The binder covers a patch of bacterial enterobactin synthase component D where helices meet loops. The helices offer aliphatic and aromatic side chains along with some charged ones, while the loops add mostly polar groups. The binder is a nanobody (VHH) of 114 residues. Every structure and binding outcome here is a computer prediction, and none has been measured in an experiment.

Target sequence: MQIDSPIPRNPDTREPLWPDGVVGSITHSGKWAVAVVASVSEIAAIGIDVEQIKRSINPGIARLVCTEDETAWLESLDSAQADLGLKAIFSAKESIYKCLFPRCRVPLTFQDATIALLPDWNGFHFQLHCLCPPLIIEQEARLEGVLRLSRQTILSGVFIKSMKSTG

Starting nanobody: QVQLVESGGGLVQAGGSLRLSCAASGSIAGFYAMGWYRQAPGKQRELVAAILRNGKLFYADSVKGRFTLSRDNAKNTVYLQMNSLKPEDTAVYYCNVWLRDDYWGQGTQVTVSS

Here is the predicted structure of the unmutated complex.
């Protein structure tokens, strides 16, 4: 990838400041780095996240990240799947935050969303427990995301398509 | 690279108070959570109190109402005020910063005698 100049970042939040007409998201974990960009004419907002499957998780993360429904679901899984599920839920919530925060400026917490993974773990649906972000309403967005697991990583993404002005 | 230094532990009688502090060196910009864990002998390390990147505070049910977490952003320091201490609070207390990786202090012993 060739970059003509550095992408500036908001000094307070550290989020990337994209050129006019562009949306994007950057994520990294360990030695992995991923970036995505799109035209705002096609994609109104996007967020991505990558997590390492084998990275150790401190014992408090589940309490900080998961809602009661998610905790119950994780408890229904064996220990290996529960660890993977926790990382998938965290990654999904990071993608949601990155997608919605730049436009909505709502103070989102981990508890403001509940994630439900699809049975094959290749995607997820989510519920928002805060005021519905205007972007969701304006674009009639579906509350869903994609998930991809490899042997080493979990990659998640949420995007909101731009509505056509005529139709 | 982040280094964490805890202080303020010690021996105290039940009902007493202690204040723990944790100073972070290095950049902690972009942290997800910062706070305190504790570990009693033979037990798993457990979350005691944390502040999230959006400022929300979490407390373990066993300490809620007795412990108060506060942060001095100018000094990159968090404090845990522990009041109405019980023998069950006896543990090594660890400062933690969750910044994608976890950074831990070396721990400070808190002992509450009955």
């Amino acid at each position: 990838m060739q970059i003509d100049s550095p992408i500036p970042r908001n000094p307070d939040t550290r989020e990337p400041l994209w050129p006019d007409g562009v949306v994007g998201s950057i994520t990294h974990s360990g030695k992995w780095a991923v970036a995505v960009v799109a035209s705002v004419s096609e994609i109104a907002a996007i967020g991505i996240d990558v997590e390492q499957i084998k990275r150790s998780i401190n014992p408090g993360i589940a309490r900080l990240v998961c809602t009661e429904d998610e905790t119950a679901w994780l408890e229904s899984l064996d220990s290996a799947q529960a660890d993977l599920g926790l990382k998938a839920i965290f990654s999904a919530k990071e993608s949601i935050y990155k997608c919605l925060f730049p436009r909505c400026r709502v103070p989102l917490t981990f508890q403001d969303a509940t994630i439900a993974l699809l049975p094959d773990w290749n995607g997820f649906h989510f519920q928002l427990h805060c005021l519905c972000p205007p972007l969701i309403i304006e674009q009639e967005a579906r509350l869903e995301g994609v998930l991809r697991l490899s042997r080493q990583t979990i990659l998640s993404g949420v995007f909101i398509k731009s509505m056509k002005s005529t139709g | 690279q982040v280094q964490l230094v805890e202080s303020g532990g010690g021996l105290v009688q039940a009902g007493g108070s202690l204040r723990l502090s944790c100073a972070a060196s290095g950049s902690i910009a972009g942290f997800y959570a910062m706070g305190w864990y504790r570990q009693a002998p033979g037990k798993q390390r457990e979350l005691v109190a944390a502040i999230l990147r959006n400022g929300k505070l979490f407390y373990a049910d066993s300490v809620k109402g007795r412990f108060t977490l506060s942060r001095d952003n100018a000094k990159n320091t968090v404090y845990l005020q522990m009041n109405s201490l019980k023998p069950e609070d006896t543990a090594v207390y660890y400062c933690n910063v969750w910044l994608r990786d976890d950074y831990w202090g070396q721990g400070t012993q808190v002992t509450v005698s009955s």

Numbering runs sequentially along each chain, without an antibody numbering scheme. Each round mutates the incumbent, the best nanobody so far, and is judged against it.

In the starting model, the binder's CDR1 sets Tyr32 against target Phe90 and Glu94. Its CDR2 reaches target Leu64, Glu94, Tyr97 and Thr109. Its CDR3 meets target Ile61, Val65, Phe90 and Phe110, as well as the loop carrying Arg55 and Asn58. Framework residues Tyr37, Leu47 and Trp104 also touch the target.

Round 1. What follows from mutating phenylalanine 58 to aspartate and tyrosine 59 to arginine in CDR2, with tryptophan 98 to lysine and aspartate 102 to glutamate in CDR3?

Prediction: The set is expected to hurt greatly, and the model cannot place the binder reliably. Charges replace the rings that covered target Leu64 and the hydrophobic cluster around Ile61. That is a plausible cause, though no mutation can be blamed alone.

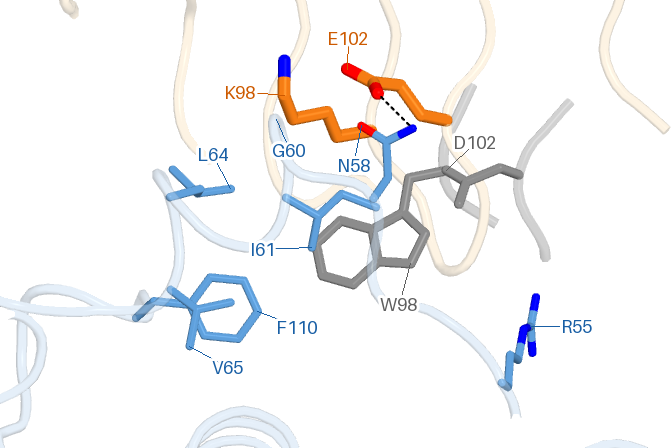
Tryptophan 98 to lysine and aspartate 102 to glutamate near target Asn58, Ile61 and Phe110, with old side chains gray, new ones orange and target residues blue. These views use one predicted model apiece and draw its polar contacts as dashes; a bond that most other predictions lack is treated as absent in the text.

Round 2. How does leucine 52 to lysine in CDR2 fare?

Prediction: It is predicted to destabilize the complex. Leucine rests against target Leu64, whereas lysine only grazes Thr109 and Gln111. Binder Trp98 picks up a contact with Leu64, but a positive charge seems a poor trade for the leucine.

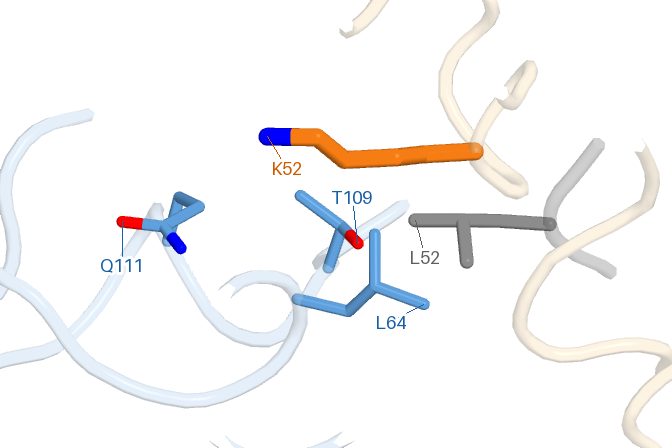
Leucine 52 to lysine, with target Leu64, Thr109 and Gln111.

Round 3. What does methionine 34 to arginine do in CDR1?

Prediction: Binding is expected to stay about the same. Neither side chain keeps contact with the target, which probably explains the indifference. The starting design remains the incumbent.

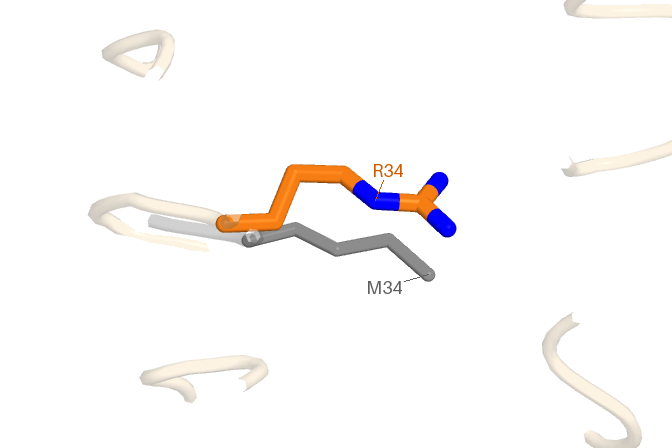
Methionine 34 to arginine, with no target residue near enough to draw.

Round 4. What about tyrosine 32 to phenylalanine, tyrosine 59 to glutamine, asparagine 96 to arginine and aspartate 102 to asparagine, spread across the CDRs?

Prediction: Together they are predicted to destabilize the complex severely, leaving no dependable pose. In the incumbent, binder Tyr32 hydrogen-bonds to target Glu94 and binder Asp102 to target Asn58. Binder Asn96 only brushes Asn58, and a bulky arginine might crowd that spot, but the effects cannot be separated.

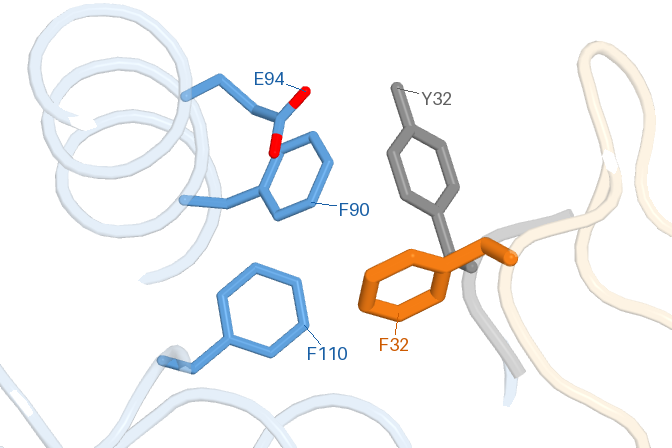
Tyrosine 32 to phenylalanine, laid onto the incumbent's pose beside target Phe90, Glu94 and Phe110.

Round 5. What happens with arginine 100 to glutamine in CDR3?

Prediction: Little change is expected, and the incumbent stays. Arginine forms salt bridges with target Asp49 and Glu51 and hydrogen bonds to the backbone of His28 and Val50, while glutamine merely skims His28 and Arg55. Those bonds may be offset by the cost of holding arginine beside the target's positive Arg55.

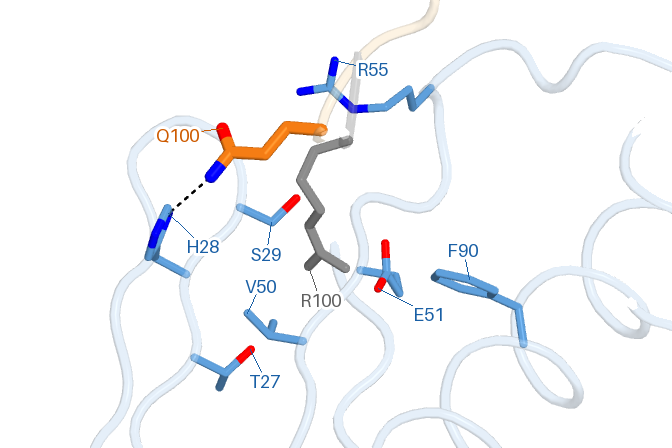
Arginine 100 to glutamine, with target His28, Val50, Glu51 and Arg55.

Round 6. How does the complex respond to tryptophan 98 to methionine in CDR3?

Prediction: This is expected to hurt. Methionine still touches target Ile61, Phe90 and Phe110 but no longer reaches Val65, and binder Tyr37 loses contact with target Gly60. A slim, flexible chain probably fills this hydrophobic space less well than tryptophan's broad ring.

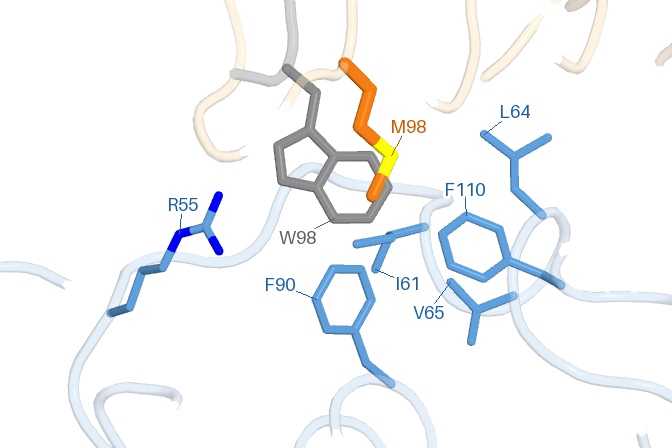
Tryptophan 98 to methionine among target Ile61, Val65, Phe90 and Phe110.

Round 7. What is the effect of aspartate 102 to tyrosine in CDR3?

Prediction: The mutation is predicted to destabilize the complex. Tyrosine lies against target Asn58 and Ile61, and bonds to the backbone of Asn58 instead of its side chain. Binder Tyr37 trades its contact with target Gly60 for a bond to the Pro59 backbone. The ring may disturb the local fit despite touching more surface.

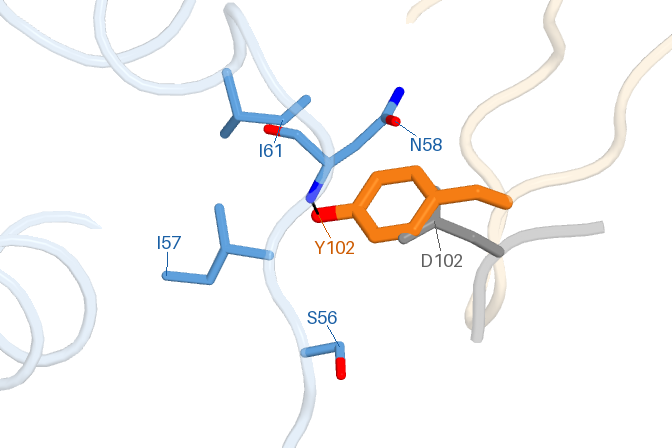
Aspartate 102 to tyrosine, with target Asn58 and Ile61.

Round 8. What comes of arginine 100 to glycine in CDR3?

Prediction: This is expected to help, and the variant becomes the incumbent. The salt bridges vanish, glycine only grazes target Arg55, and binder Asp102 loses its side-chain contacts with target Asn58. Lost contacts do not explain a gain. Glutamine also removed the positive charge, without benefit, so glycine's flexibility or small size may be what matters.

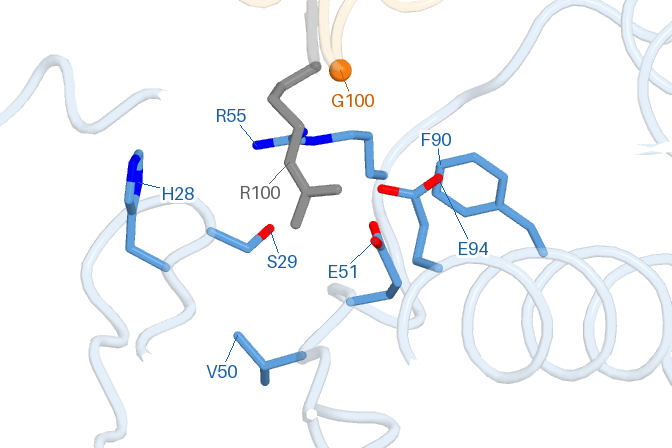
Arginine 100 to glycine, with target His28, Glu51 and Arg55.

Round 9. How does leucine 52 to glutamate in CDR2 compare?

Prediction: It is predicted to stabilize the complex and is carried forward alongside Gly100. Glutamate gives up close packing on target Leu64 and sits only lightly against Leu64, Thr109 and Phe110. The contacts offer no clear reason. Since lysine was unfavorable here, the sign of the charge may count, perhaps by balancing the binder's neighboring Arg53 and Lys56.

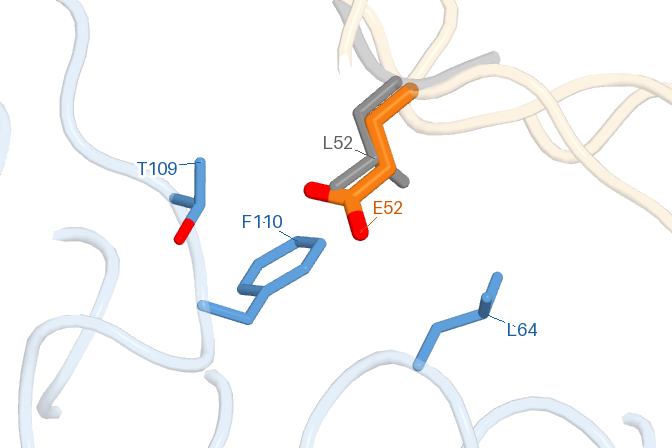
Leucine 52 to glutamate, with target Leu64, Thr109 and Phe110.

Round 10. With Glu52 in place, what does glycine 100 to arginine do?

Prediction: The reversal is expected to hurt. Arginine regains its salt bridge to target Glu51 and its bond to the His28 backbone, but again brings positive charge close to Arg55. Binder Asn54 also loses contact with target Pro107. The preference for glycine holds in this background too.

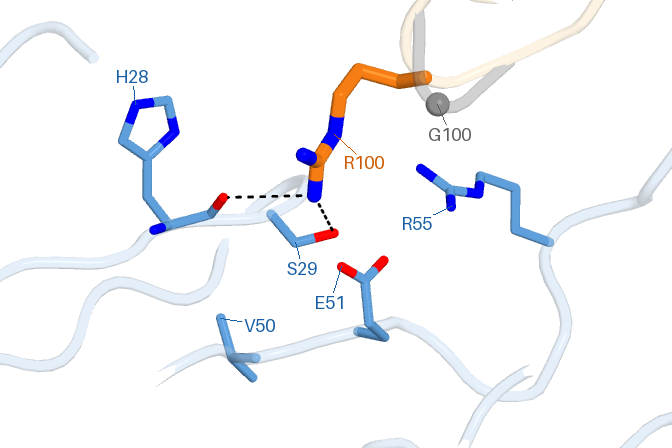
Glycine 100 to arginine, with target His28, Glu51 and Arg55.

Round 11. What results from glutamate 52 to glutamine and arginine 53 to tryptophan in CDR2, plus tryptophan 98 to glutamate and aspartate 102 to histidine in CDR3?

Prediction: A large destabilization is predicted, with no trustworthy pose. The set removes binder Arg53's salt bridge to target Glu94 and puts an acid where binder Trp98 met hydrophobic side chains. Either could be costly, but neither is tested alone here.

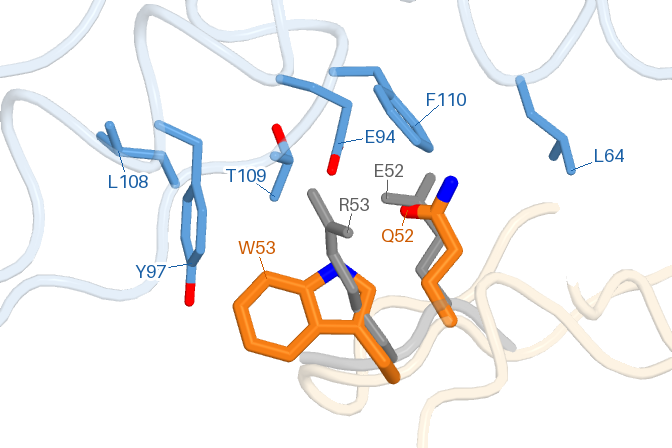
Arginine 53 to tryptophan and glutamate 52 to glutamine, laid onto the incumbent's pose near target Leu64, Glu94 and Tyr97.

Round 12. Where does phenylalanine 58 to tyrosine in CDR2 lead?

Prediction: It is expected to be roughly neutral and is not kept. The ring stays on target Leu64 but leaves Arg63. Elsewhere, binder Tyr37 gains contact with target Gly60 and binder Asn54 loses it with target Pro107. Covering Leu64 seems possible with either ring.

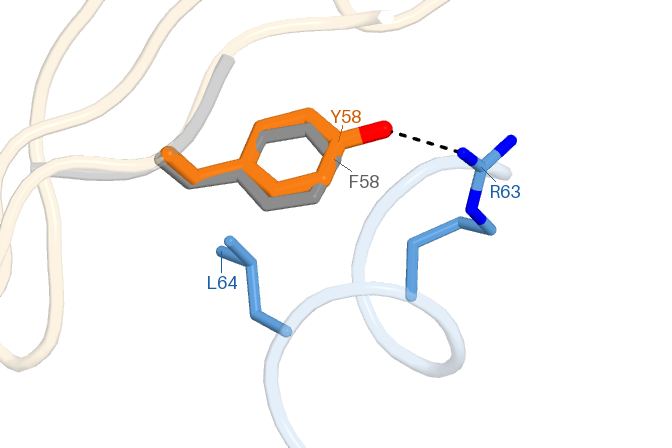
Phenylalanine 58 to tyrosine, with target Arg63 and Leu64.

Round 13. And glycine 100 to alanine in CDR3?

Prediction: This is predicted to destabilize the complex, even though alanine's backbone hydrogen-bonds to target Arg55. Alanine is uncharged, so repulsion cannot be the whole story at this position. The loop may prefer a shape that glycine adopts most easily.

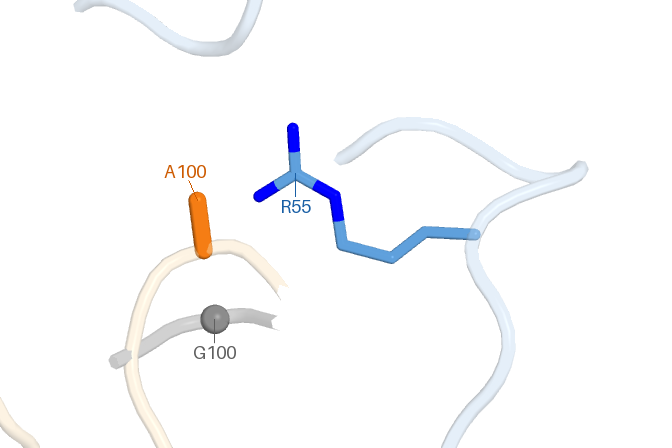
Glycine 100 to alanine beside target Arg55.

Round 14. What do tyrosine 32 to phenylalanine in CDR1, asparagine 54 to phenylalanine and lysine 56 to arginine in CDR2, and aspartate 102 to glutamate in CDR3 do together?

Prediction: They are expected to help, and all enter the incumbent. Binder Phe32 keeps contact with target Phe90 and exchanges Glu94 for Phe110. Binder Phe54 gives up a bond to the target's Leu108 backbone but lies across Tyr97, Pro107 and Leu108. Binder Arg56 adds target Gln111 to its contact with Thr109. The longer binder Glu102 bonds to the side chain of target Asn58 as well as its backbone, and reaches Ile61.

Broader hydrophobic contact and better polar reach may both contribute, but the credit belongs to the group. Phe32 and Glu102 each appeared in a set that scored poorly earlier, which shows how little a combination reveals about its members.

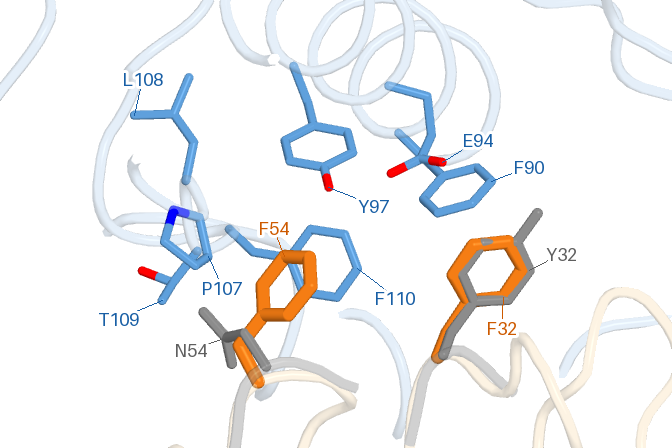
Asparagine 54 to phenylalanine and tyrosine 32 to phenylalanine, with target Phe90, Tyr97, Pro107, Leu108 and Phe110.

Round 15. What is the result of phenylalanine 32 to valine in CDR1?

Prediction: It is expected to hurt badly. Valine still touches target Phe90 and Phe110, and binder Glu52 even gains a bond to the Phe110 backbone. The contact partners alone do not explain the drop, but a short branched side chain probably covers those aromatic rings less fully.

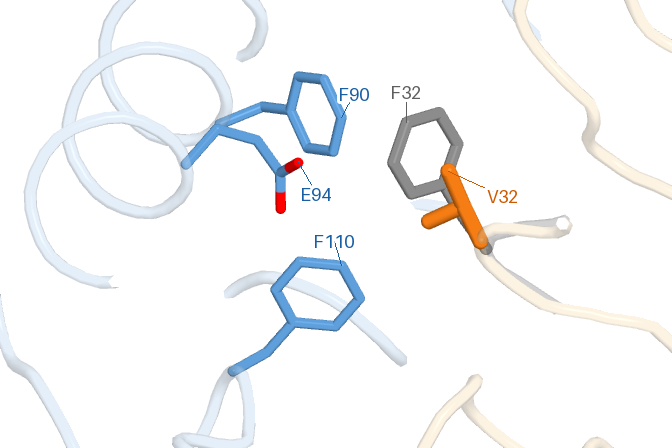
Phenylalanine 32 to valine, with target Phe90, Glu94 and Phe110.

Round 16. How do phenylalanine 32 to histidine, glutamate 52 to valine, arginine 56 to threonine and aspartate 101 to glycine fare across the CDRs?

Prediction: The complex is predicted to be much less stable. Binder His32 keeps target Phe90 and Phe110 as partners, though with a more polar ring. Binder Val52 settles on Phe110, and binder Arg53 gains contact with target Tyr97 and Phe110. However, binder Thr56 only grazes target Thr109, and binder Gly101 forfeits the salt bridge to target Arg55. The losses appear to outweigh the new packing, with each mutation's share unknown.

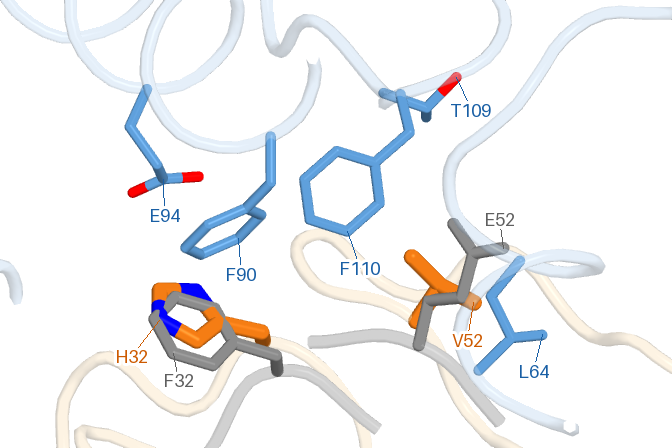
Phenylalanine 32 to histidine and glutamate 52 to valine, with target Leu64, Phe90, Thr109 and Phe110.

Round 17. What does phenylalanine 58 to tyrosine do in the current incumbent's CDR2?

Prediction: Again no real change is expected, so phenylalanine stays. Both rings rest on target Arg63 and Leu64, and the added hydroxyl finds no evident partner.

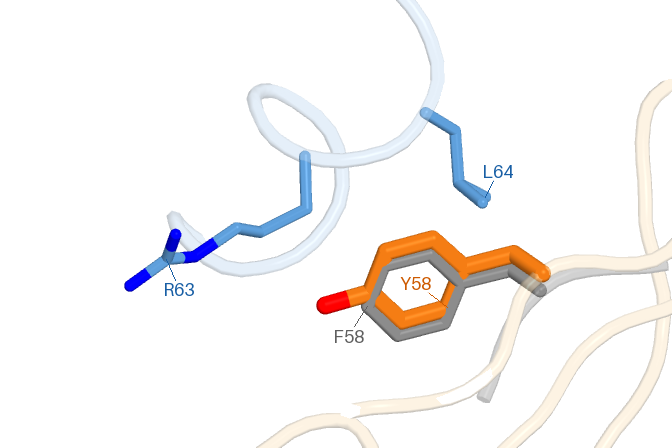
Phenylalanine 58 to tyrosine, shown with target Arg63 and Leu64.

Round 18. What follows from alanine 50 to valine and glutamate 52 to leucine in CDR2, with tryptophan 98 to tyrosine and aspartate 101 to glutamine in CDR3?

Prediction: This combination is expected to hurt heavily, and its pose is uncertain. It enlarges a residue that already touches target Leu64, undoes the favorable Glu52, shrinks the ring facing target Ile61 and Val65, and removes the charge paired with target Arg55. Any of these might contribute.

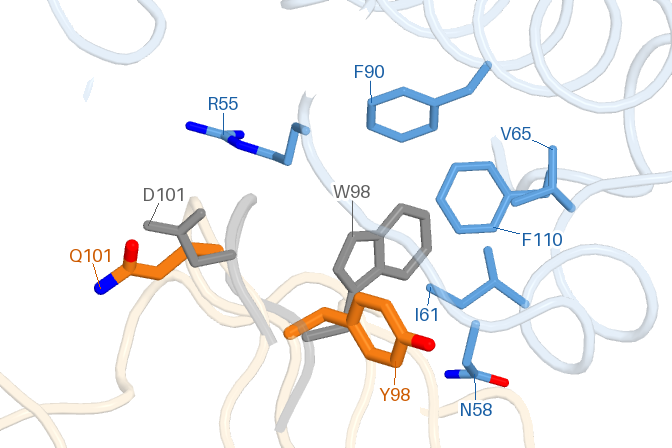
Tryptophan 98 to tyrosine and aspartate 101 to glutamine, laid onto the incumbent's pose near target Arg55, Ile61, Val65 and Phe110.

The best design overall comes from round 14 and carries Phe32, Glu52, Phe54, Arg56, Gly100 and Glu102. It is predicted to bind far better than the starting nanobody, and its interface is modelled with confidence.

Final nanobody: QVQLVESGGGLVQAGGSLRLSCAASGSIAGFFAMGWYRQAPGKQRELVAAIERFGRLFYADSVKGRFTLSRDNAKNTVYLQMNSLKPEDTAVYYCNVWLGDEYWGQGTQVTVSS

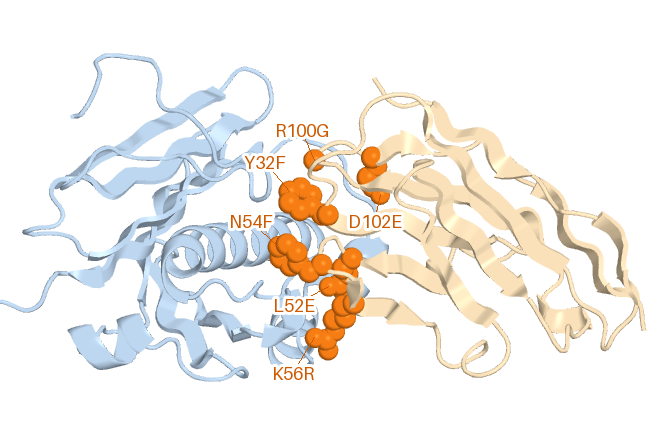
The whole final complex, with the target pale blue, the binder pale orange and side chains that differ from the start as orange spheres.

Against this target, the predictions favor large aromatic side chains over the hydrophobic center: binder Trp98 on target Ile61, Val65, Phe90 and Phe110, and binder Phe32 on Phe90 and Phe110. At binder position 58, either phenylalanine or tyrosine covers target Leu64. Binder Phe54 extends the packing to target Tyr97, Pro107 and Leu108, though its support, like that for binder Arg56 and Glu102, comes only from a group of mutations.

Around that center, the favored design pairs binder Arg53 with target Glu94 and binder Asp101 with target Arg55, neither tested alone, and gathers binder Tyr37, Glu102 and Trp104 around target Asn58. The predictions also favor glutamate at binder position 52 and glycine at 100, although neither makes much contact.

They weigh against methionine at binder position 98, valine at 32, lysine at 52, tyrosine at 102, and alanine or arginine in place of Gly100. A longer list of contacts does not by itself mean better predicted binding.